Designing a helical minibinder against a Nitrospirota diguanylate cyclase

The chemical problem at this site is to cover a surface that mixes oily and charged side chains. Leucines and tyrosines on a target helix lie among glutamate, lysine and arginine, while nearby loops offer exposed backbone and the hydrophobic start of the chain. A binder has to shield the nonpolar parts while leaving the polar groups either a partner or access to water.

The target is a diguanylate cyclase from a Nitrospirota bacterium, possibly a single domain of it: MFDIQTKVLKRDVFEYLLDLEIKRAMRYQYFFSLLIIEPDLQVDVHNEADIIKAIAEIISDEVRATDTIGRMGKNNFYVMLPHSETSCTITVAERIRNRVESYTFSKSNGVTKKTISIGAACFPTHSNELKNLVNNATEMMNKAKETGGNRVCLPY

The starting binder has 64 residues and three helices: MSDKYLNLDIYKGKSREELIEILLKALKQNPETFLKAMEMAQKTEEFDDAYDDLKIAINKEAKQ

Predicted complex (target, then binder):
Amino acid sequence: MFDIQTKVLKRDVFEYLLDLEIKRAMRYQYFFSLLIIEPDLQVDVHNEADIIKAIAEIISDEVRATDTIGRMGKNNFYVMLPHSETSCTITVAERIRNRVESYTFSKSNGVTKKTISIGAACFPTHSNELKNLVNNATEMMNKAKETGGNRVCLPY
Amino acid sequence: MSDKYLNLDIYKGKSREELIEILLKALKQNPETFLKAMEMAQKTEEFDDAYDDLKIAINKEAKQ
């Protein structure tokens, strides 16, 4: 049910809750946002487990008790922010990004600095369908990486 | 498989706290059981008021 390394939700549980959330948002007429978060790895290192764990802890510390975090890939996190419109979403995403940028990651023989790229999309502002919402957030995360990393991108 | 979670009656008439306990027990067994229980519980009127508290409880379970 939880990812052993990061203690956030596994993919299948997170995907179920995400599908339920958009259905509830349509029914009860509220905003929600999806963040997709990836580290800006300078190299593809397999021994960066402590970095991924620290990023997960930072995300967990910056979200509310009703927010949901899932690990959707090795270096990929989704965050669901119910009752969050675009302005709130930017504030939360930038807080996460700033915390990661400021964090001093420990390694066996020293310290290192890492950054993340965040793409976000807001229901219903950017899309009223789950597939499109995920695609929009993914495109924005890729745009964040392509434009230099260490940034938050949302659709217009 | 635990067929009890497919019985709609275990969810009807429950308090918010009782529903959350049932769903957390299903989650602790395995993800498949949890998803089955969620599918049934969301058919009840009682679930709508419990959902936010369920998310809080799930997040607390992750941190223990």
């Amino acid at each position: 049910m939880f990812d052993i390394q990061t203690k956030v939700l596994k993919r299948d549980v997170f995907e179920y809750l995400l599908d339920l959330e958009i259905k509830r948002a349509m029914r009860y007429q509220y905003f929600f946002s999806l963040l997709i978060i990836e580290p800006d790895l300078q190299v593809d290192v397999h021994n960066e487990a402590d970095i991924i764990k620290a990023i997960a802890e930072i995300i967990s510390d910056e979200v509310r008790a009703t927010d949901t975090i899932g690990r959707m890939g090795k270096n990929n996190f989704y965050v669901m922010l119910p009752h969050s419109e675009t302005s709130c979403t930017i504030t939360v995403a930038e807080r996460i990004r700033n915390r990661v940028e400021s964090y001093t990651f420990s390694k066996s023989n020293g310290v290192t600095k890492k950054t993340i790229s965040i793409g976000a999309a807001c229901f219903p502002t950017h899309s009223n369908e789950l597939k499109n919402l995920v695609n929009n957030a993914t495109e924005m995360m890729n745009k964040a990486k392509e434009t230099g990393g260490n940034r938050v991108c949302l659709p217009y | 498989m635990s067929d009890k979670y497919l019985n709609l009656d275990i969810y009807k008439g429950k308090s918010r706290e009782e529903l959350i306990e049932i769903l957390l027990k299903a989650l602790k067994q395995n993800p498949e059981t949890f998803l089955k229980a969620m599918e049934m519980a969301q058919k009840t009127e009682e679930f709508d008021d419990a959902y936010d508290d369920l998310k809080i409880a799930i997040n607390k379970e992750a941190k223990q």

All structures and binding effects described here come from computation, not from experiment. Each design is compared with the template, meaning the best binder so far, and every substitution is in the binder.

The first design makes Tyr51Asn in the third helix, and computed binding goes down. Tyr51 lies against target Leu20 and Arg24 and hydrogen-bonds to Glu21, whereas asparagine keeps only the Arg24 contact. Elsewhere, binder Lys55 gains contact with target Thr66, but binder Gln42 loses its hydrogen bond to target Tyr16. Asparagine is probably too short to span this stretch of the target helix.

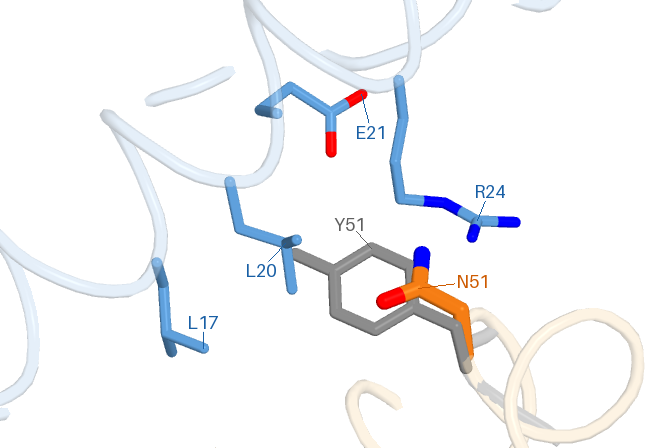
Tyr51Asn, with the old side chain in gray, the new one in orange, and target Leu17, Leu20, Glu21 and Arg24 in blue. In every panel, a dashed line is a polar contact in that particular model; the text goes by what most predictions agree on, which may be fewer bonds.

Ile56Val, farther along the same helix, scores about level with the template. Isoleucine touches Ala65 and Thr66 in a target loop, and valine, one carbon smaller, reaches only Ala65. That contact with Thr66 seems to matter little. The template keeps Ile56.

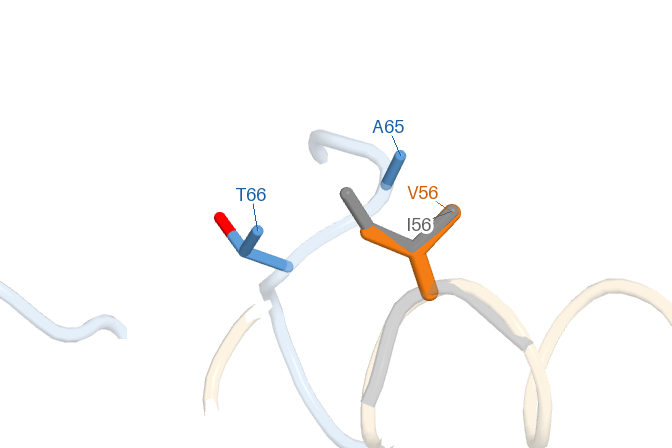
Ile56Val beside target Ala65 and Thr66.

Combining Glu39Ile, Asp48Gln, Tyr51Glu and Ile56Tyr gives a design that is far less likely to bind, by the model. It cannot be placed reliably on the target, so its contacts are unknown. In the template, Glu39 hydrogen-bonds to target Tyr16, Asp48 engages target Arg24 and Tyr28, and Tyr51 bonds to target Glu21, which could repel a glutamate put in its place. Several polar pairings are disturbed at once, and no single substitution can be blamed.

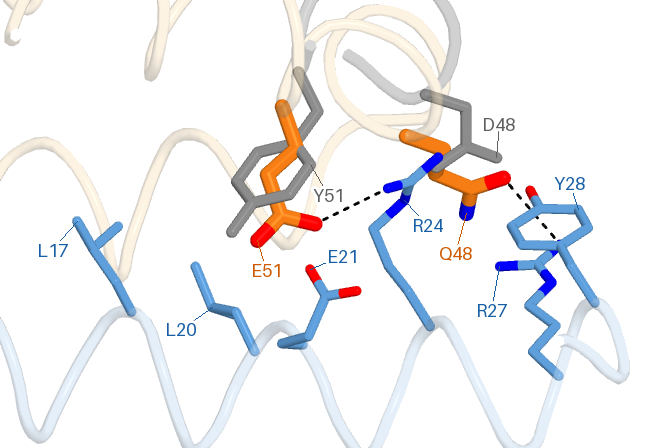
Tyr51Glu and Asp48Gln near target Leu20, Glu21, Arg24 and Tyr28.

Asp48Leu on its own scores far below the template, again with no dependable binding position. Asp48, in the third helix, forms a salt bridge with target Arg24, bonds to the same arginine through its own backbone, and hydrogen-bonds to target Tyr28. Leucine has a similar branched shape but no charge or side-chain hydrogen bonding. The carboxylate therefore looks like an anchor for the interface.

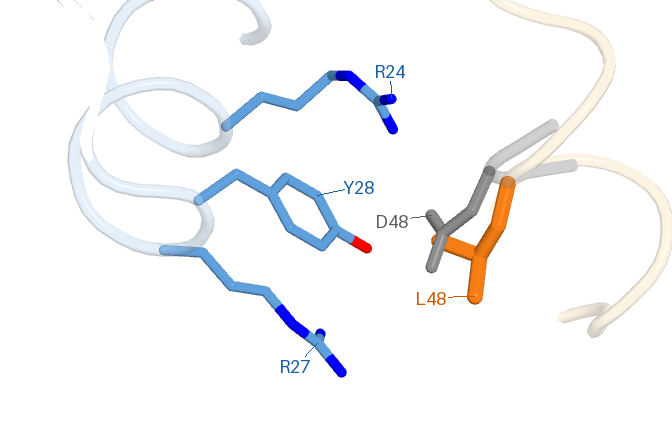
Asp48Leu facing target Arg24, Arg27 and Tyr28.

With Ala62Thr, near the end of the third helix, the binder underperforms in silico. Alanine rests against target Phe2, and threonine keeps that contact while also reaching Lys7. The contacts alone do not explain the loss, though threonine, branched close to the backbone, generally suits a helix less well than alanine.

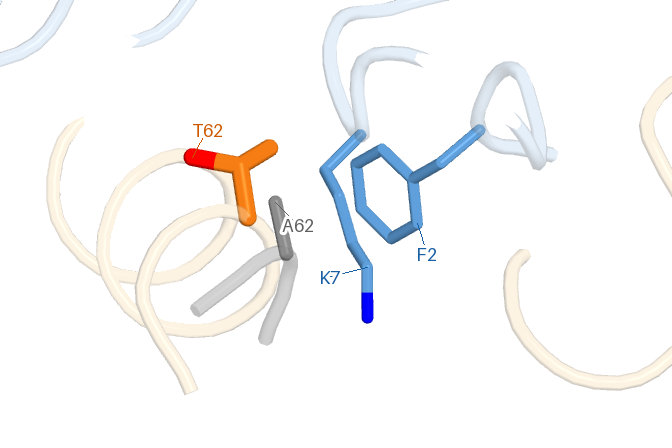
Ala62Thr with target Phe2 and Lys7.

Leu27Met, in the first helix, raises computed binding. Both side chains touch target Met1, but with methionine in place, binder Phe34 also meets Met1. The flexible, unbranched side chain may let this hydrophobic cluster settle more closely around the start of the target chain. Met27 joins the template.

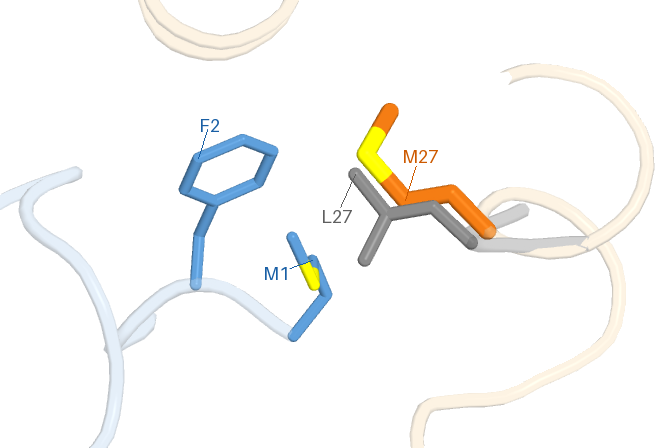
Leu27Met next to target Met1 and Phe2.

Glu39Asp shortens an acidic side chain in the second helix, and the design outperforms the template in silico. Glutamate makes a hydrogen bond to target Tyr16. Aspartate keeps it, adds one from its own backbone and lies against the tyrosine, while nearby binder Gln42 picks up contact with target Leu20. A plausible reading is that the shorter side chain lets the helix sit closer without giving up its polar partner. Asp39 is carried forward.

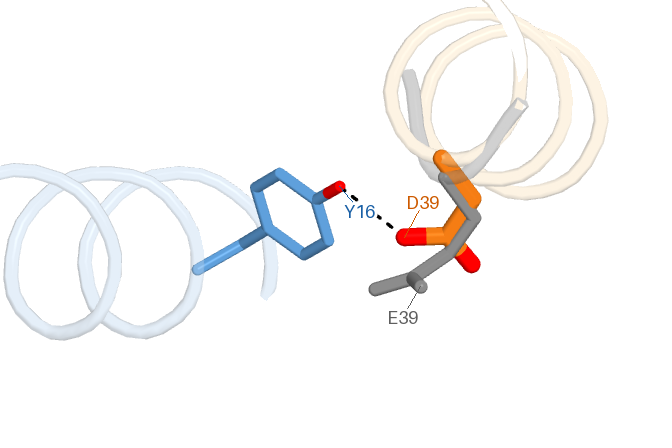
Asp39 in place of Glu39, beside target Tyr16.

Asn30Gly, in the loop leading into the second helix, leaves computed binding essentially unchanged. Asparagine only grazes target Met1, glycine has no lasting contact, and neighbouring binder Pro31 loses touch with Met1 too. These peripheral contacts appear to contribute little, and Asn30 stays.

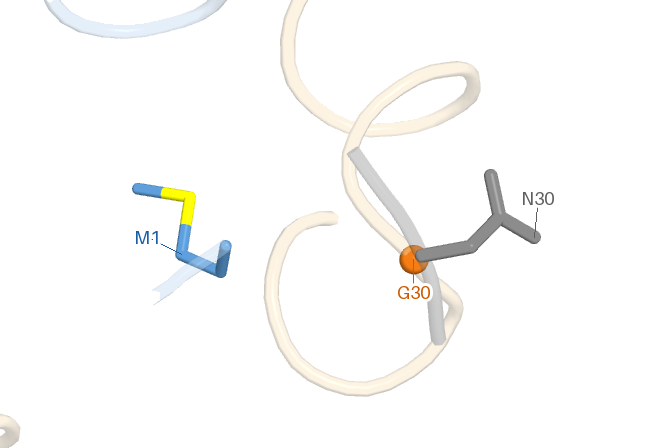
Asn30Gly near target Met1.

Phe47Tyr adds a hydroxyl in the third helix, and computed binding falls sharply. Either ring sits against target Leu20, and the only contact lost is between binder Gln42 and that leucine, which hardly accounts for so large a drop. One possibility is that the hydroxyl enters a nonpolar space where it sheds water without finding a partner.

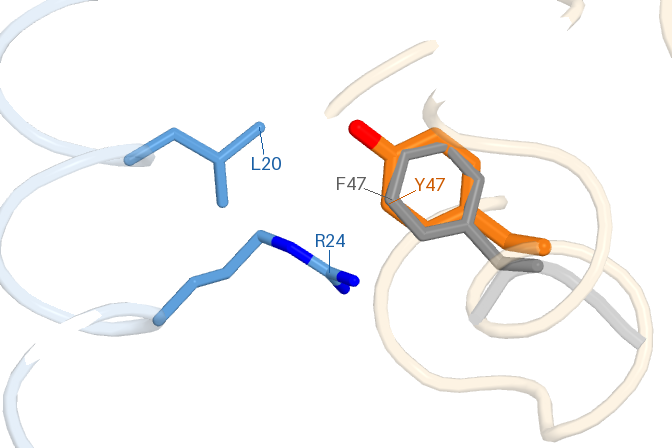
Phe47Tyr with target Leu20 and Arg24.

The next design combines Tyr5Phe, Ile20Val, Gln42Arg and Tyr51Trp, and it scores above the template. Binder positions 5 and 20, in a loop and the first helix, have no persistent target contact before or after. Arg42, in the second helix, keeps glutamine's hydrogen bond to target Tyr16, but gives up the Leu20 contact and sits near the like charge of target Lys23. Trp51 preserves tyrosine's contacts with target Leu20 and Arg24, still hydrogen-bonds to Glu21, and now also lies against Leu17 and Glu21.

An indole offers a broader face than a phenol while still donating a hydrogen bond, which makes Trp51 an attractive explanation. It is not tested alone, however, so the gain belongs to the group. All four substitutions enter the template.

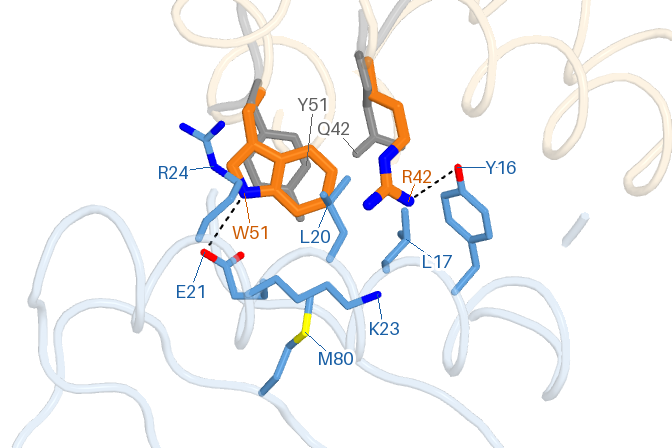
Tyr51Trp and Gln42Arg along target Tyr16, Leu17, Leu20, Glu21, Lys23 and Arg24.

Phe34Asp, Asp48Gln, Glu61Tyr and Ala62Val together underperform badly in silico, and no trustworthy arrangement of the complex emerges. Phe34, in the second helix, normally covers target Val13, a nonpolar partner ill suited to aspartate. Glutamine at 48 lacks the charge to pair with target Arg24, and bulkier residues replace the third helix's Glu61 and Ala62, which lie against target Phe2. Any of these could contribute.

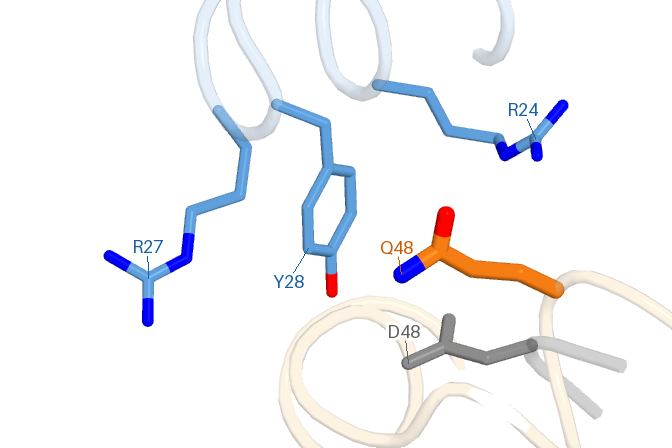
Asp48Gln opposite target Arg24, Arg27 and Tyr28.

Arg42Phe makes the binder less likely to bind, by the model. Phenylalanine removes the like-charge pairing with target Lys23 and gains contact with Leu20, but it cannot hydrogen-bond to Tyr16 as glutamine and arginine do. That bond seems to be worth more here than the added hydrophobic contact and the relief of repulsion. Arg42 is retained.

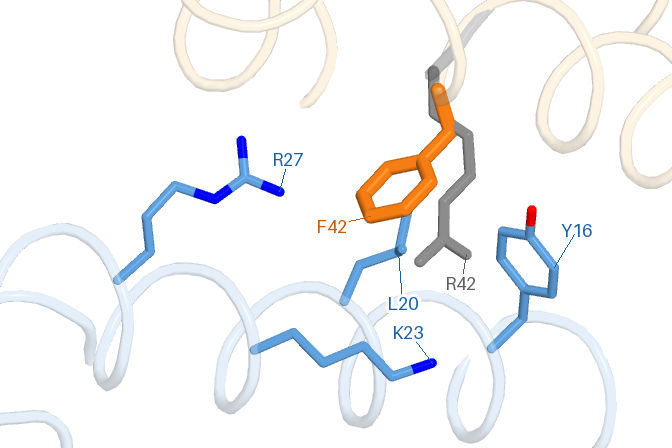
Arg42Phe among target Tyr16, Leu20, Lys23 and Arg27.

Asp3Glu, in the binder's opening loop, scores much the same as the template. Neither residue holds any contact with the target, and the charge is conserved, so there is little for the interface to respond to. Asp3 remains.

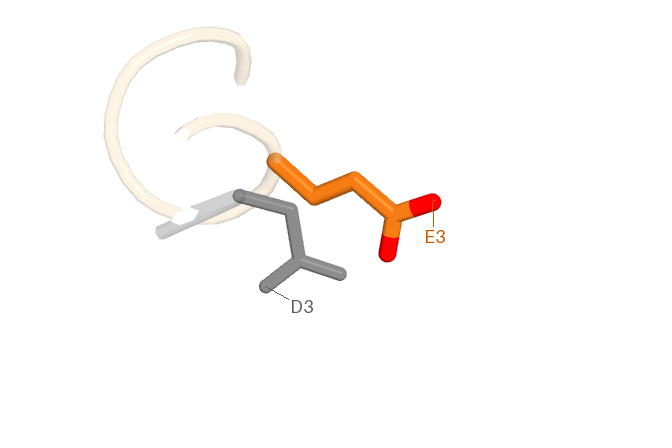
Asp3Glu, with no target residue near enough to be drawn.

With Asn30Ile, Pro31Leu, Asp48Trp and Trp51Ile, computed binding drops steeply, and the binder's placement becomes uncertain. In the template, Asn30 has no stable target contact, while Pro31 begins the second helix and touches target Met1. The other two substitutions remove the salt bridge to target Arg24 and the indole that spans target Leu17 to Arg24. Losing both is a likely cause, although their effects cannot be separated.

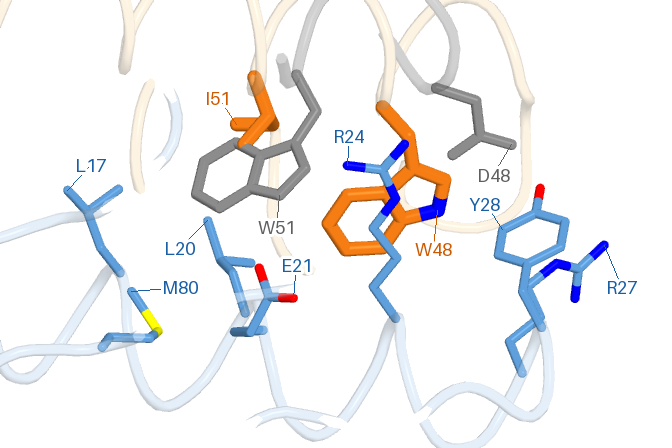
Asp48Trp and Trp51Ile over target Leu17, Leu20, Glu21, Arg24 and Tyr28.

A design with Leu35Lys, Arg42Val, Asp48Tyr and Trp51Tyr scores below the template. Lys35, in the second helix, keeps leucine's contact with target Tyr16 and adds a salt bridge to Asp12. Val42 trades the Tyr16 hydrogen bond for contact with Leu20. Tyr48 retains the backbone bond to target Arg24 and still touches Tyr28, but loses the salt bridge and the hydrogen bond to Tyr28. Tyr51 still bonds to target Glu21 but no longer reaches Leu17.

Elsewhere, binder Pro31 shifts from target Met1 to Val13, and binder Phe47 loses target Leu20. The complex can evidently form in the model without Asp48, but the new salt bridge does not appear to repay the combined losses.

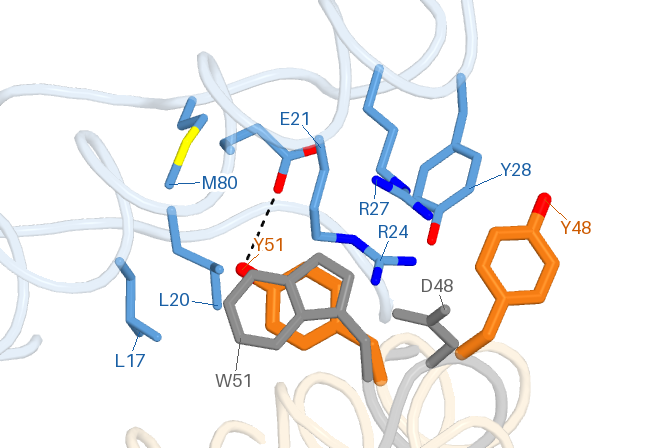
Trp51Tyr and Asp48Tyr with target Leu17, Leu20, Glu21, Arg24 and Tyr28.

Asp39Tyr, Arg42Val, Asp48Ala and Glu61Leu yield a design that is much less likely to bind, by the model. Tyr39 only brushes target Tyr16, and Val42 touches Leu20 instead, so both positions give up their hydrogen bonds to that tyrosine. Ala48 keeps just the backbone bond to target Arg24, while Leu61 meets target Phe2 as glutamate does. Weakening the polar attachments at Tyr16 and Arg24 together probably explains the fall.

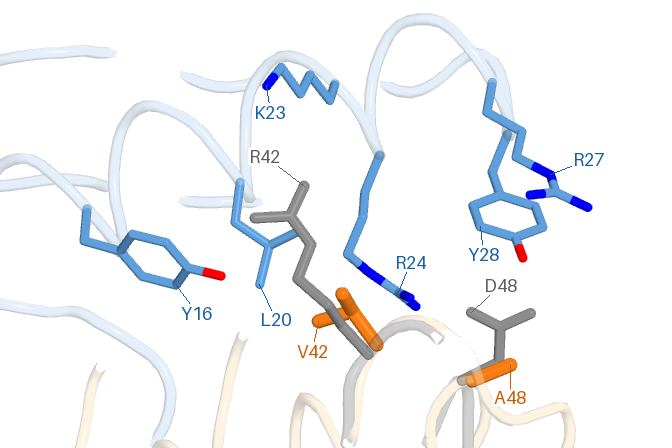
Asp48Ala and Arg42Val near target Tyr16, Leu20, Lys23, Arg24 and Tyr28.

The best design overall is the template carrying Tyr5Phe, Ile20Val, Leu27Met, Glu39Asp, Gln42Arg and Tyr51Trp. It scores far above the starting binder, and its interface is predicted with confidence.

Its sequence is: MSDKFLNLDIYKGKSREELVEILLKAMKQNPETFLKAMDMARKTEEFDDAWDDLKIAINKEAKQ

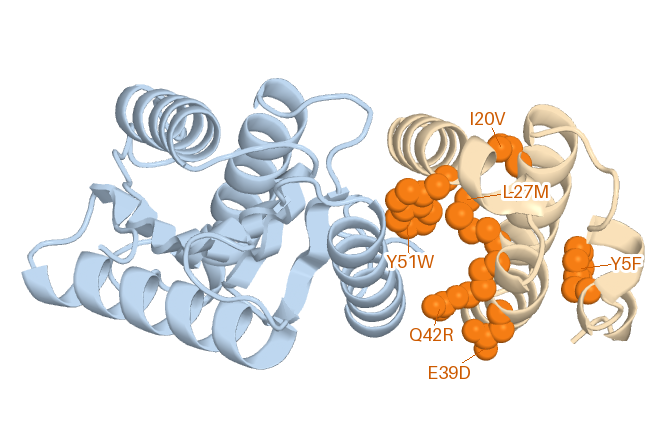
The whole final complex, with the target in pale blue, the binder in pale orange, and side chains that differ from the start as orange spheres.

The predictions favor a binder that covers the target helix from Val13 to Tyr28 with nonpolar side chains and secures them with specific polar bonds. Binder position 48 is best left as aspartate, facing target Arg24 and Tyr28, since every design that replaces it scores lower. Position 51 appears to want a large aromatic that can donate a hydrogen bond to target Glu21, with tryptophan in the best design. Position 47 favors phenylalanine against target Leu20. Around target Tyr16, the model prefers the short aspartate at 39 and a hydrogen-bonding side chain at 42.

At the edges, the predictions favor methionine at binder position 27 and alanine at 62, near target Met1 and Phe2. Binder Phe34 against target Val13, Lys55 paired with target Glu21, and Asn59 bonded to the backbone of target Ala65 and Asp67 also support the modelled interface, though none is tested alone. Positions 3, 30 and 56 tolerate the modest changes tried. The changes to avoid are losing the carboxylate at 48, shrinking the ring at 51 to a small polar group, adding a hydroxyl at 47, and trading the hydrogen bonds to target Tyr16 for hydrophobic bulk.